# Fitting a helical minibinder to a Chitinolyticbacter response regulator

This site posed a mixed chemical problem: carboxylates that are costly to bury without a partner sit right beside nonpolar surface. The target was a response regulator from Chitinolyticbacter, possibly just one domain of it, and the binder was a 90-residue miniprotein.

Target sequence: MLTVLILEDHADLLECVAEELECLGHRPICSRTIDEARAQLAKHDDISVLITDLQLDGEMRGEAFALAAQAAHPGLRVVVTTGHSAEKLSEEGRRRFALLCKPYTFDALAQAIASPPPTPGMP

Starting binder: GREEKFKEKMRRAARELIRQLGGEEAEERERDMEAFEMLVDRMIDRFFRRRRRRRRRRGEEGEEETEEEIERELMERMARMFEHWFMPRR

This is the structural model for those sequences.
């Protein structure tokens, strides 16, 4: 069982993905804004995985948030979800984060959450 | 039931939208449909659960959103889910 923070600004998608995480045996914590996600990270020290969209509220803020979240919470694993423009992830983000491209299957979601992210540093 | 009729309508619309995306492989298209149909079904279930809870709490009866109004709202939600899921940057 993992405690998973989901940051998704589309409420219907957020709730649907949270239900899938519960079906997989995980504990989802839902957030629709960066401010909410930050508050949840501060409140719950057992969050082990962050799933965040790359684009939030029409702006590409997800990577900067994920980098800051990892810096503040060592050991936090990040899965970035994105559309067809996966190349917008920086070189550092590609090293640090698992990537889940939409449209993704729930099997792919399960695999992304279960897989450890690449260790920062040497290949 | 009534909810299943809306689910069938939304599945039909979703299949048409995915067909119009022009997926190159039948197998890929089928997987996209299965995942998206599950998302749509869950959205519809939550929609009616919340409406039933709201009605019970407010004590209102026979508040009459027509089937046309419900269908319109569900279609709008499905369309937004589709755009976000398949076309997040358009």

All structures and outcomes here came from computation, with no experimental confirmation. Each design was built on the best so far, called the reference, and compared with it.

On the target, E8, D9 and D53 formed an acidic pocket next to H10 and K102. A helix displayed D12, E15, E19 and E20 alongside L13 and C16, with the stretch from P103 to F106 nearby. The binder met these mainly with its second and third helices.

## The acidic pocket and its rim

The predicted binding outcome for H84K/W85F, against the starting design, was a wash. On the third helix, binder H84 had hydrogen-bonded to target E8 and K102. Lysine instead formed salt bridges with E8, D9 and D53, though near the like charge of K102. Binder F85 kept the tryptophan's partners, target L13, K102, P103 and Y104. The contacts did not explain why the added charge pairing brought no net gain, and neither substitution was kept.

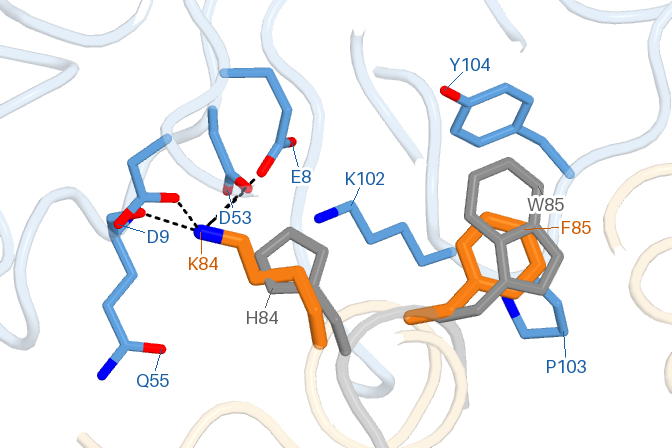
H84K/W85F near target E8, D9, D53, K102, P103 and Y104, with old side chains gray, new ones orange and target residues blue. Here and below, any dashes link polar atoms that lie close in one sampled model; the text counts only contacts that most of the models share.

## Along the binder's second helix

Modelled binding after R31L/L39Q/R42I/R89E was weaker. Binder L39 had rested on target L13, C16 and F106, and R42 had lain across C16, E19 and E20, pairing with E20. Binder R31 and R89 had only grazed the target. No reliable complex emerged, so the new contacts were unknown, but putting a polar glutamine on a nonpolar patch was one plausible cost.

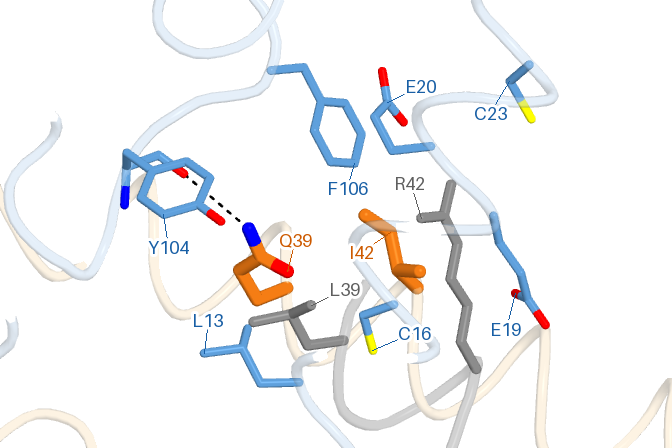
R42I and L39Q, with target L13, C16, E19, E20 and F106.

With A35S/R50Q/W85Y/F86A, the binder was predicted to engage the target less readily. Binder A35 had made little contact, R50 had paired with target E15, and W85 and F86 had both covered P103. Losing a charge pair and aromatic surface together may have hurt, though the variant's placement was too uncertain to tell.

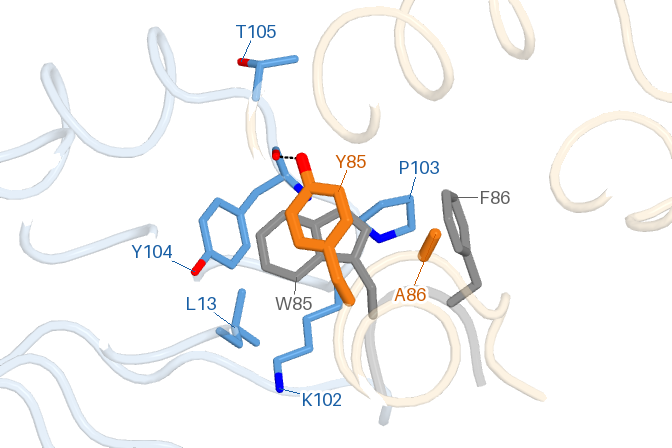
W85Y and F86A beside target L13, K102, P103, Y104 and T105.

For M38I/R42Y/R50L/F86Y, computed binding went down. The substitutions removed the binder's salt bridges from R42 to target E20 and from R50 to E15, and reshaped the side chains touching F106 and P103. Again there was no dependable pose from which to single out a cause.

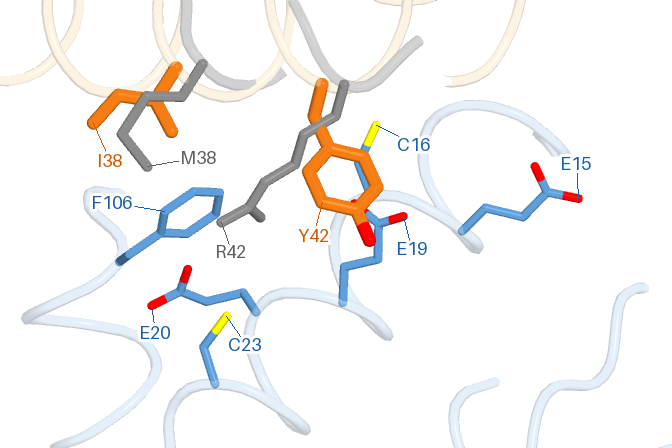
R42Y and M38I laid onto the earlier design's pose, near target C16, E19, E20 and F106.

The R42L/R46Q variant showed poorer predicted binding. These binder arginines, a helical turn apart, had paired with target E20 and with E15 and E19, respectively. Their neutral replacements could not be placed with confidence. This particular pair may have given up charge pairing without adding enough packing in return.

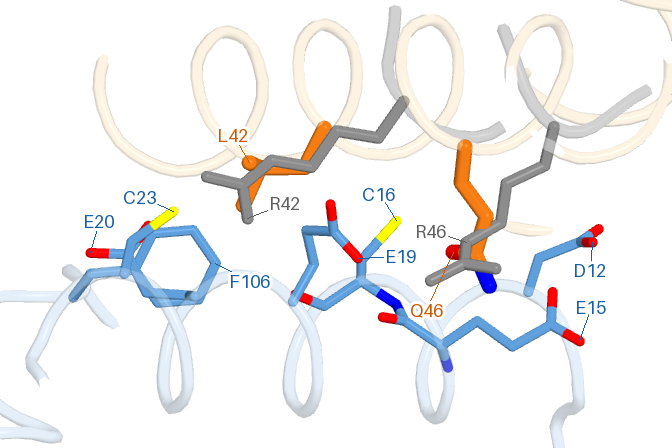
R42L/R46Q facing target E15, C16, E19 and E20.

## The pocket and the T105–F106 edge

The A35T/H84K variant showed greatly improved binding in the prediction. Binder A35 had merely brushed target Y104, whereas the larger threonine packed against T105 and F106. Binder K84 again traded histidine's hydrogen bonds for salt bridges to target E8, D9 and D53, with its chain lying along H10 and L13. Binder R31 also settled onto T105, and P88 onto the target's own H84.

A long, positively charged side chain suits a cluster of carboxylates, and threonine plausibly filled space that alanine left empty. Neither was tested alone, so the credit belonged to the pair. Both were carried forward in the new reference.

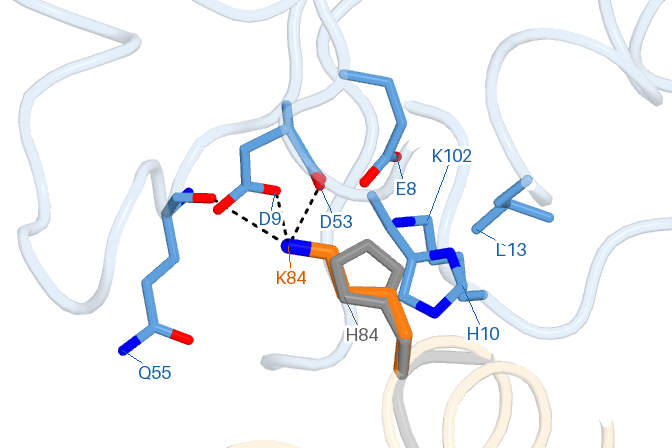
H84K among target E8, D9, H10, L13, D53 and K102.

## The face of the acidic helix

Against that reference, the computed outcome for M38F/R42F/R77H/R89T was a heavy loss. Binder M38 had touched target F106, R42 and R77 had paired with E20 and D12, and R89 had leaned on Q55. Two added rings and three lost arginines left no trustworthy pose, and no grounds for blaming any one substitution.

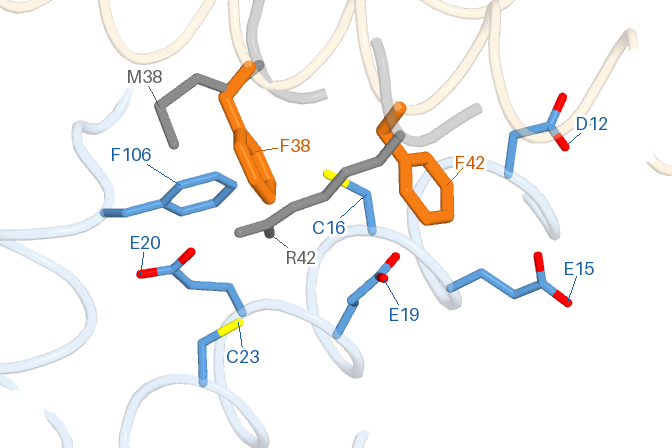
R42F and M38F near target C16, E19, E20, C23 and F106.

Predicted binding after L39F/R42W/R46Y/F86Y was much weaker. Binder L39 had fitted against target L13, C16 and F106, R42 and R46 had paired with the helix's glutamates, and F86 had touched P103. Three bulky rings on one face of the binder's second helix may have crowded the interface, but without a credible complex that remained a guess.

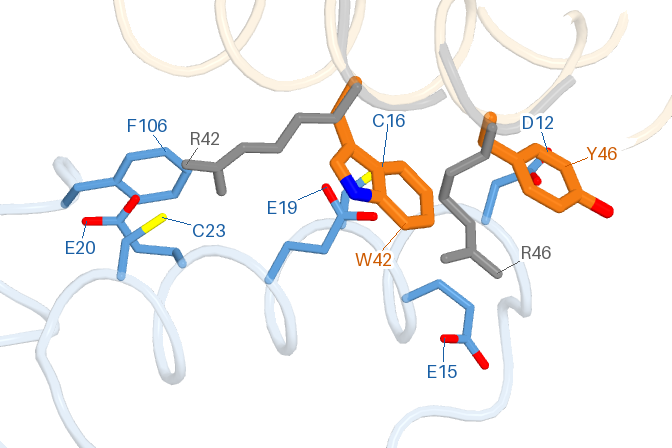
R42W and R46Y laid onto the earlier design's pose, by target E15, C16, E19 and E20.

## Around P103 and the third helix

Carrying D32H/W85N, the binder was expected to bind far less readily. Binder H32 touched target P103 as the aspartate had. N85, however, hardly reached L13, K102 and P103, where tryptophan had packed, and lost Y104 altogether. Binder T35 also slipped off target F106, R42 off C16 and K84 off L13, although R46 gained a salt bridge to D12. A small polar amide was probably a poor replacement for a ring on this surface.

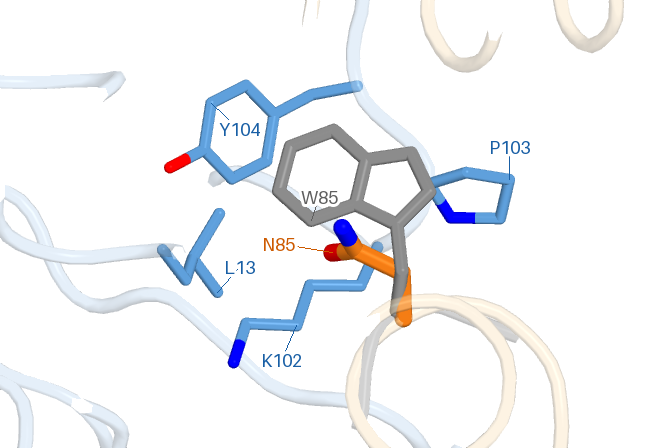
W85N beside target L13, K102, P103 and Y104.

With D32M/T35A/R77K/R89L, modelled binding fell sharply. Binder M32 still touched target P103, K77 preserved the salt bridge to D12, and L89 stayed on Q55 while adding a backbone hydrogen bond to target H84. The clearest loss was at binder position 35, where alanine only skimmed T105 and F106. That supported a role for threonine without isolating it.

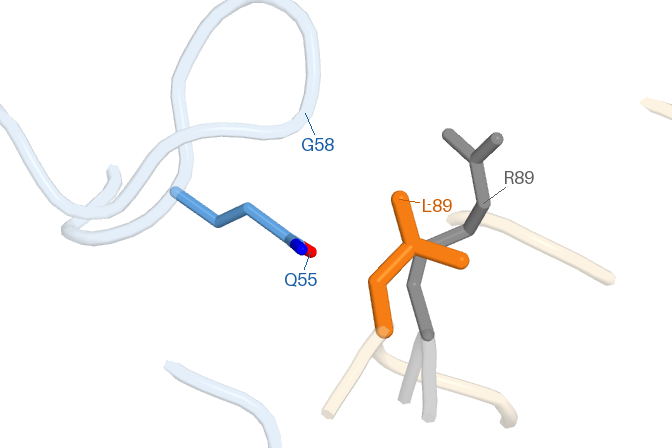
R89L with target Q55 and G58.

The R77Q/K84E variant showed far poorer computed binding. Binder Q77 lost the salt bridge to target D12. E84 paired with target K102 but brought negative charge up against E8 and D53, where lysine had been complementary. Binder M43 and M81 also came off D12. Repulsion in the pocket and the lost D12 pairing likely both contributed.

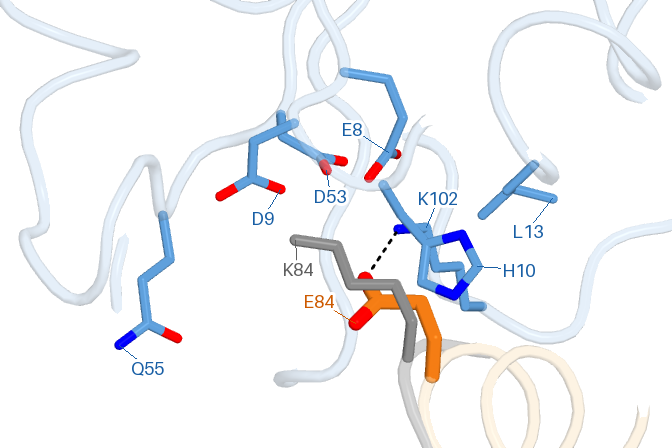
K84E among target E8, D9, H10, D53 and K102.

## Target H10 and the C16–C23 surface

The D32A/R42K/R80S/W85F variant showed improved predicted binding. Binder R80 had scarcely met target H10, while the short serine hydrogen-bonded to it. K42 kept the E20 salt bridge and C16 packing, gave up E19 and a hydrogen bond to the C16 backbone, and reached F106. Binder A32 stayed on target P103, F85 narrowed its packing to P103 and Y104, and M81 gained L13.

Smaller side chains may have let the helices seat more closely, and removing the aspartate took a charge away from a nonpolar proline. The individual contributions could not be separated, and all four substitutions entered the reference.

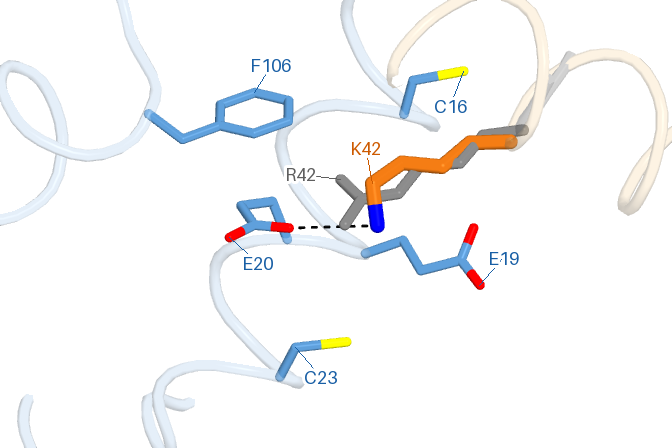
R42K against target C16, E19, E20 and F106.

The modelled outcome for E24K/K42T was essentially a draw. Binder position 24, in a loop, made no steady contact either way. T42 replaced the salt bridge to target E20 with a hydrogen bond and packed on C16 and E19, leaving F106. Nearby, binder L39 shifted from target L13 to V17, and M43 from D12 to C16. Position 42 apparently did not require a positive charge, but the reference stayed as it was.

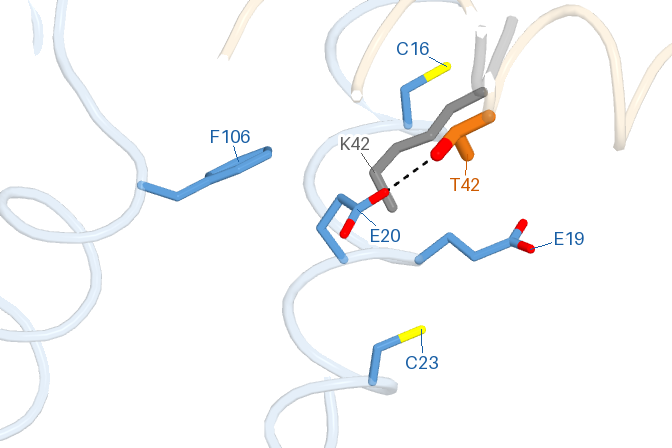
K42T by target C16, E19, E20 and F106.

Computed binding after K42F/R46I was stronger. Binder F42 gave up the E20 salt bridge but spread across target C16, E19, E20, C23 and F106. I46 kept the packing on target E15 without arginine's charge pair, and binder M81 gained C16. Binder R49 and R50 still paired with E19 and E15.

Covering the cysteines and the glutamates' nonpolar stems plausibly outweighed the lost salt bridges. Phenylalanine at 42 had also appeared in an earlier losing design, so its value seemed to depend on the accompanying residues. This pair was carried into the reference.

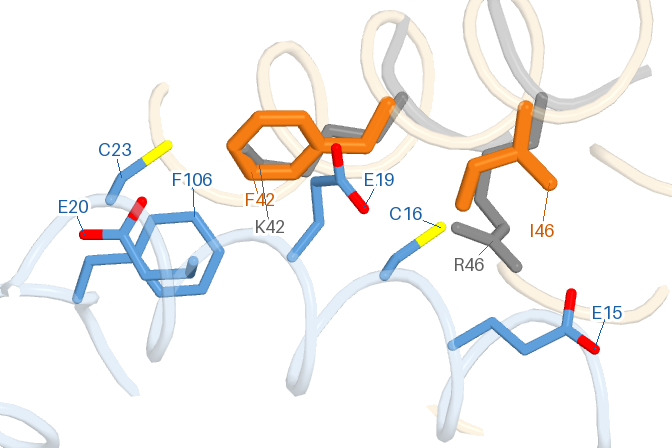
K42F/R46I over target E15, C16, E19, E20, C23 and F106.

## The polar contacts on either side

Given A32R/R77Q/S80G/K84L, the binder was predicted to bind much less readily. Binder A32 had touched target P103, R77 had paired with D12, S80 had hydrogen-bonded to H10, and K84 had occupied the acidic pocket. The binder moved to a different pose, in which none of the replacements held a steady contact. Stripping the third helix of these polar partners probably removed much of what positioned it.

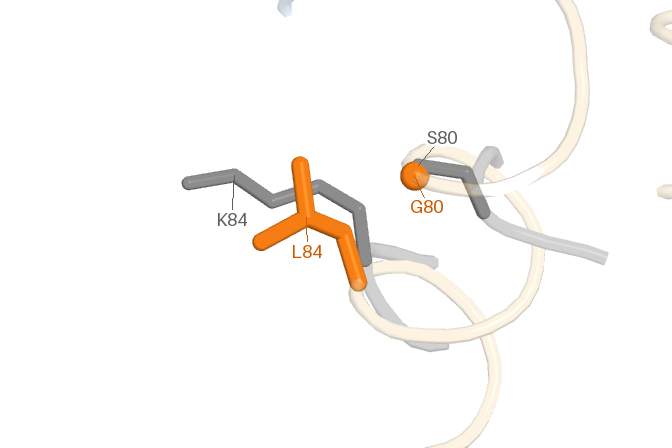
K84L and S80G, with the old binder laid onto the new pose and no target residue close enough to draw.

For T35I/R90F, predicted binding dropped steeply. Binder T35 had packed on target T105 and F106 and hydrogen-bonded to the F106 backbone. Isoleucine, which has no hydroxyl, kept only T105. In the binder's tail, F90 lost the backbone hydrogen bond that R90 had made to target Q55. Binder A32 also left P103, although F85 regained L13 and K102. Either lost hydrogen bond could have mattered, and the reference was retained.

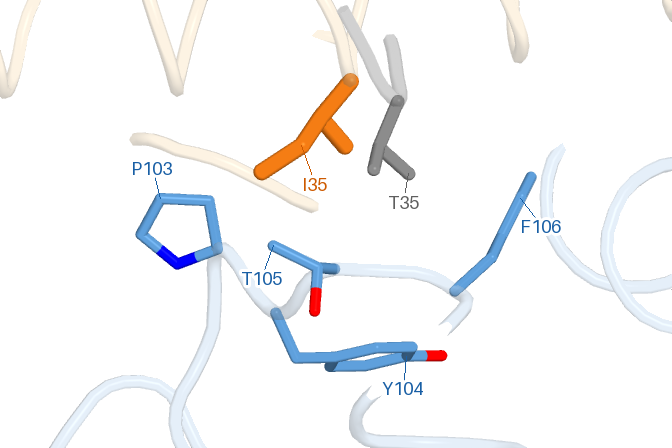
T35I beside target P103, Y104, T105 and F106.

## The whole interface

The best design overall was the one produced by K42F/R46I, which differed from the start by D32A/A35T/R42F/R46I/R80S/H84K/W85F. It had a confidently modelled interface and far better predicted binding than the starting binder.

Final binder: GREEKFKEKMRRAARELIRQLGGEEAEERERAMETFEMLVDFMIDIFFRRRRRRRRRRGEEGEEETEEEIERELMERMASMFEKFFMPRR

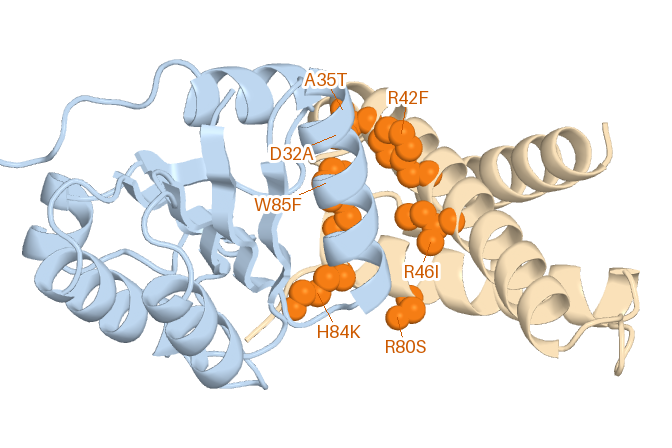
The whole final complex, with the target pale blue, the binder pale orange and side chains that differ from the start as orange spheres.

The predictions favored a nonpolar center bordered by matched polar groups, with the caveat that every substitution was tested in company. In the center, binder M38, L39, F42 and M81 covered the surface around target L13, C16, C23 and F106. Position 42 accommodated several chemistries and did best as phenylalanine beside I46. An aromatic ring at binder 85, accompanied by F86 and a small A32, suited the P103–Y104 patch.

Around that center, the predictions favored lysine at binder 84 for target E8, D9 and D53, and threonine at 35 for T105 and F106. They also favored serine at 80 for H10 and retained arginines at 77, 49 and 50 for D12, E19 and E15. The changes to avoid, judging by the designs that contained them, were an acidic or nonpolar residue at 84, a small polar one at 85, alanine or isoleucine at 35, loss of the charge at 77, and several new rings at once along the second helix.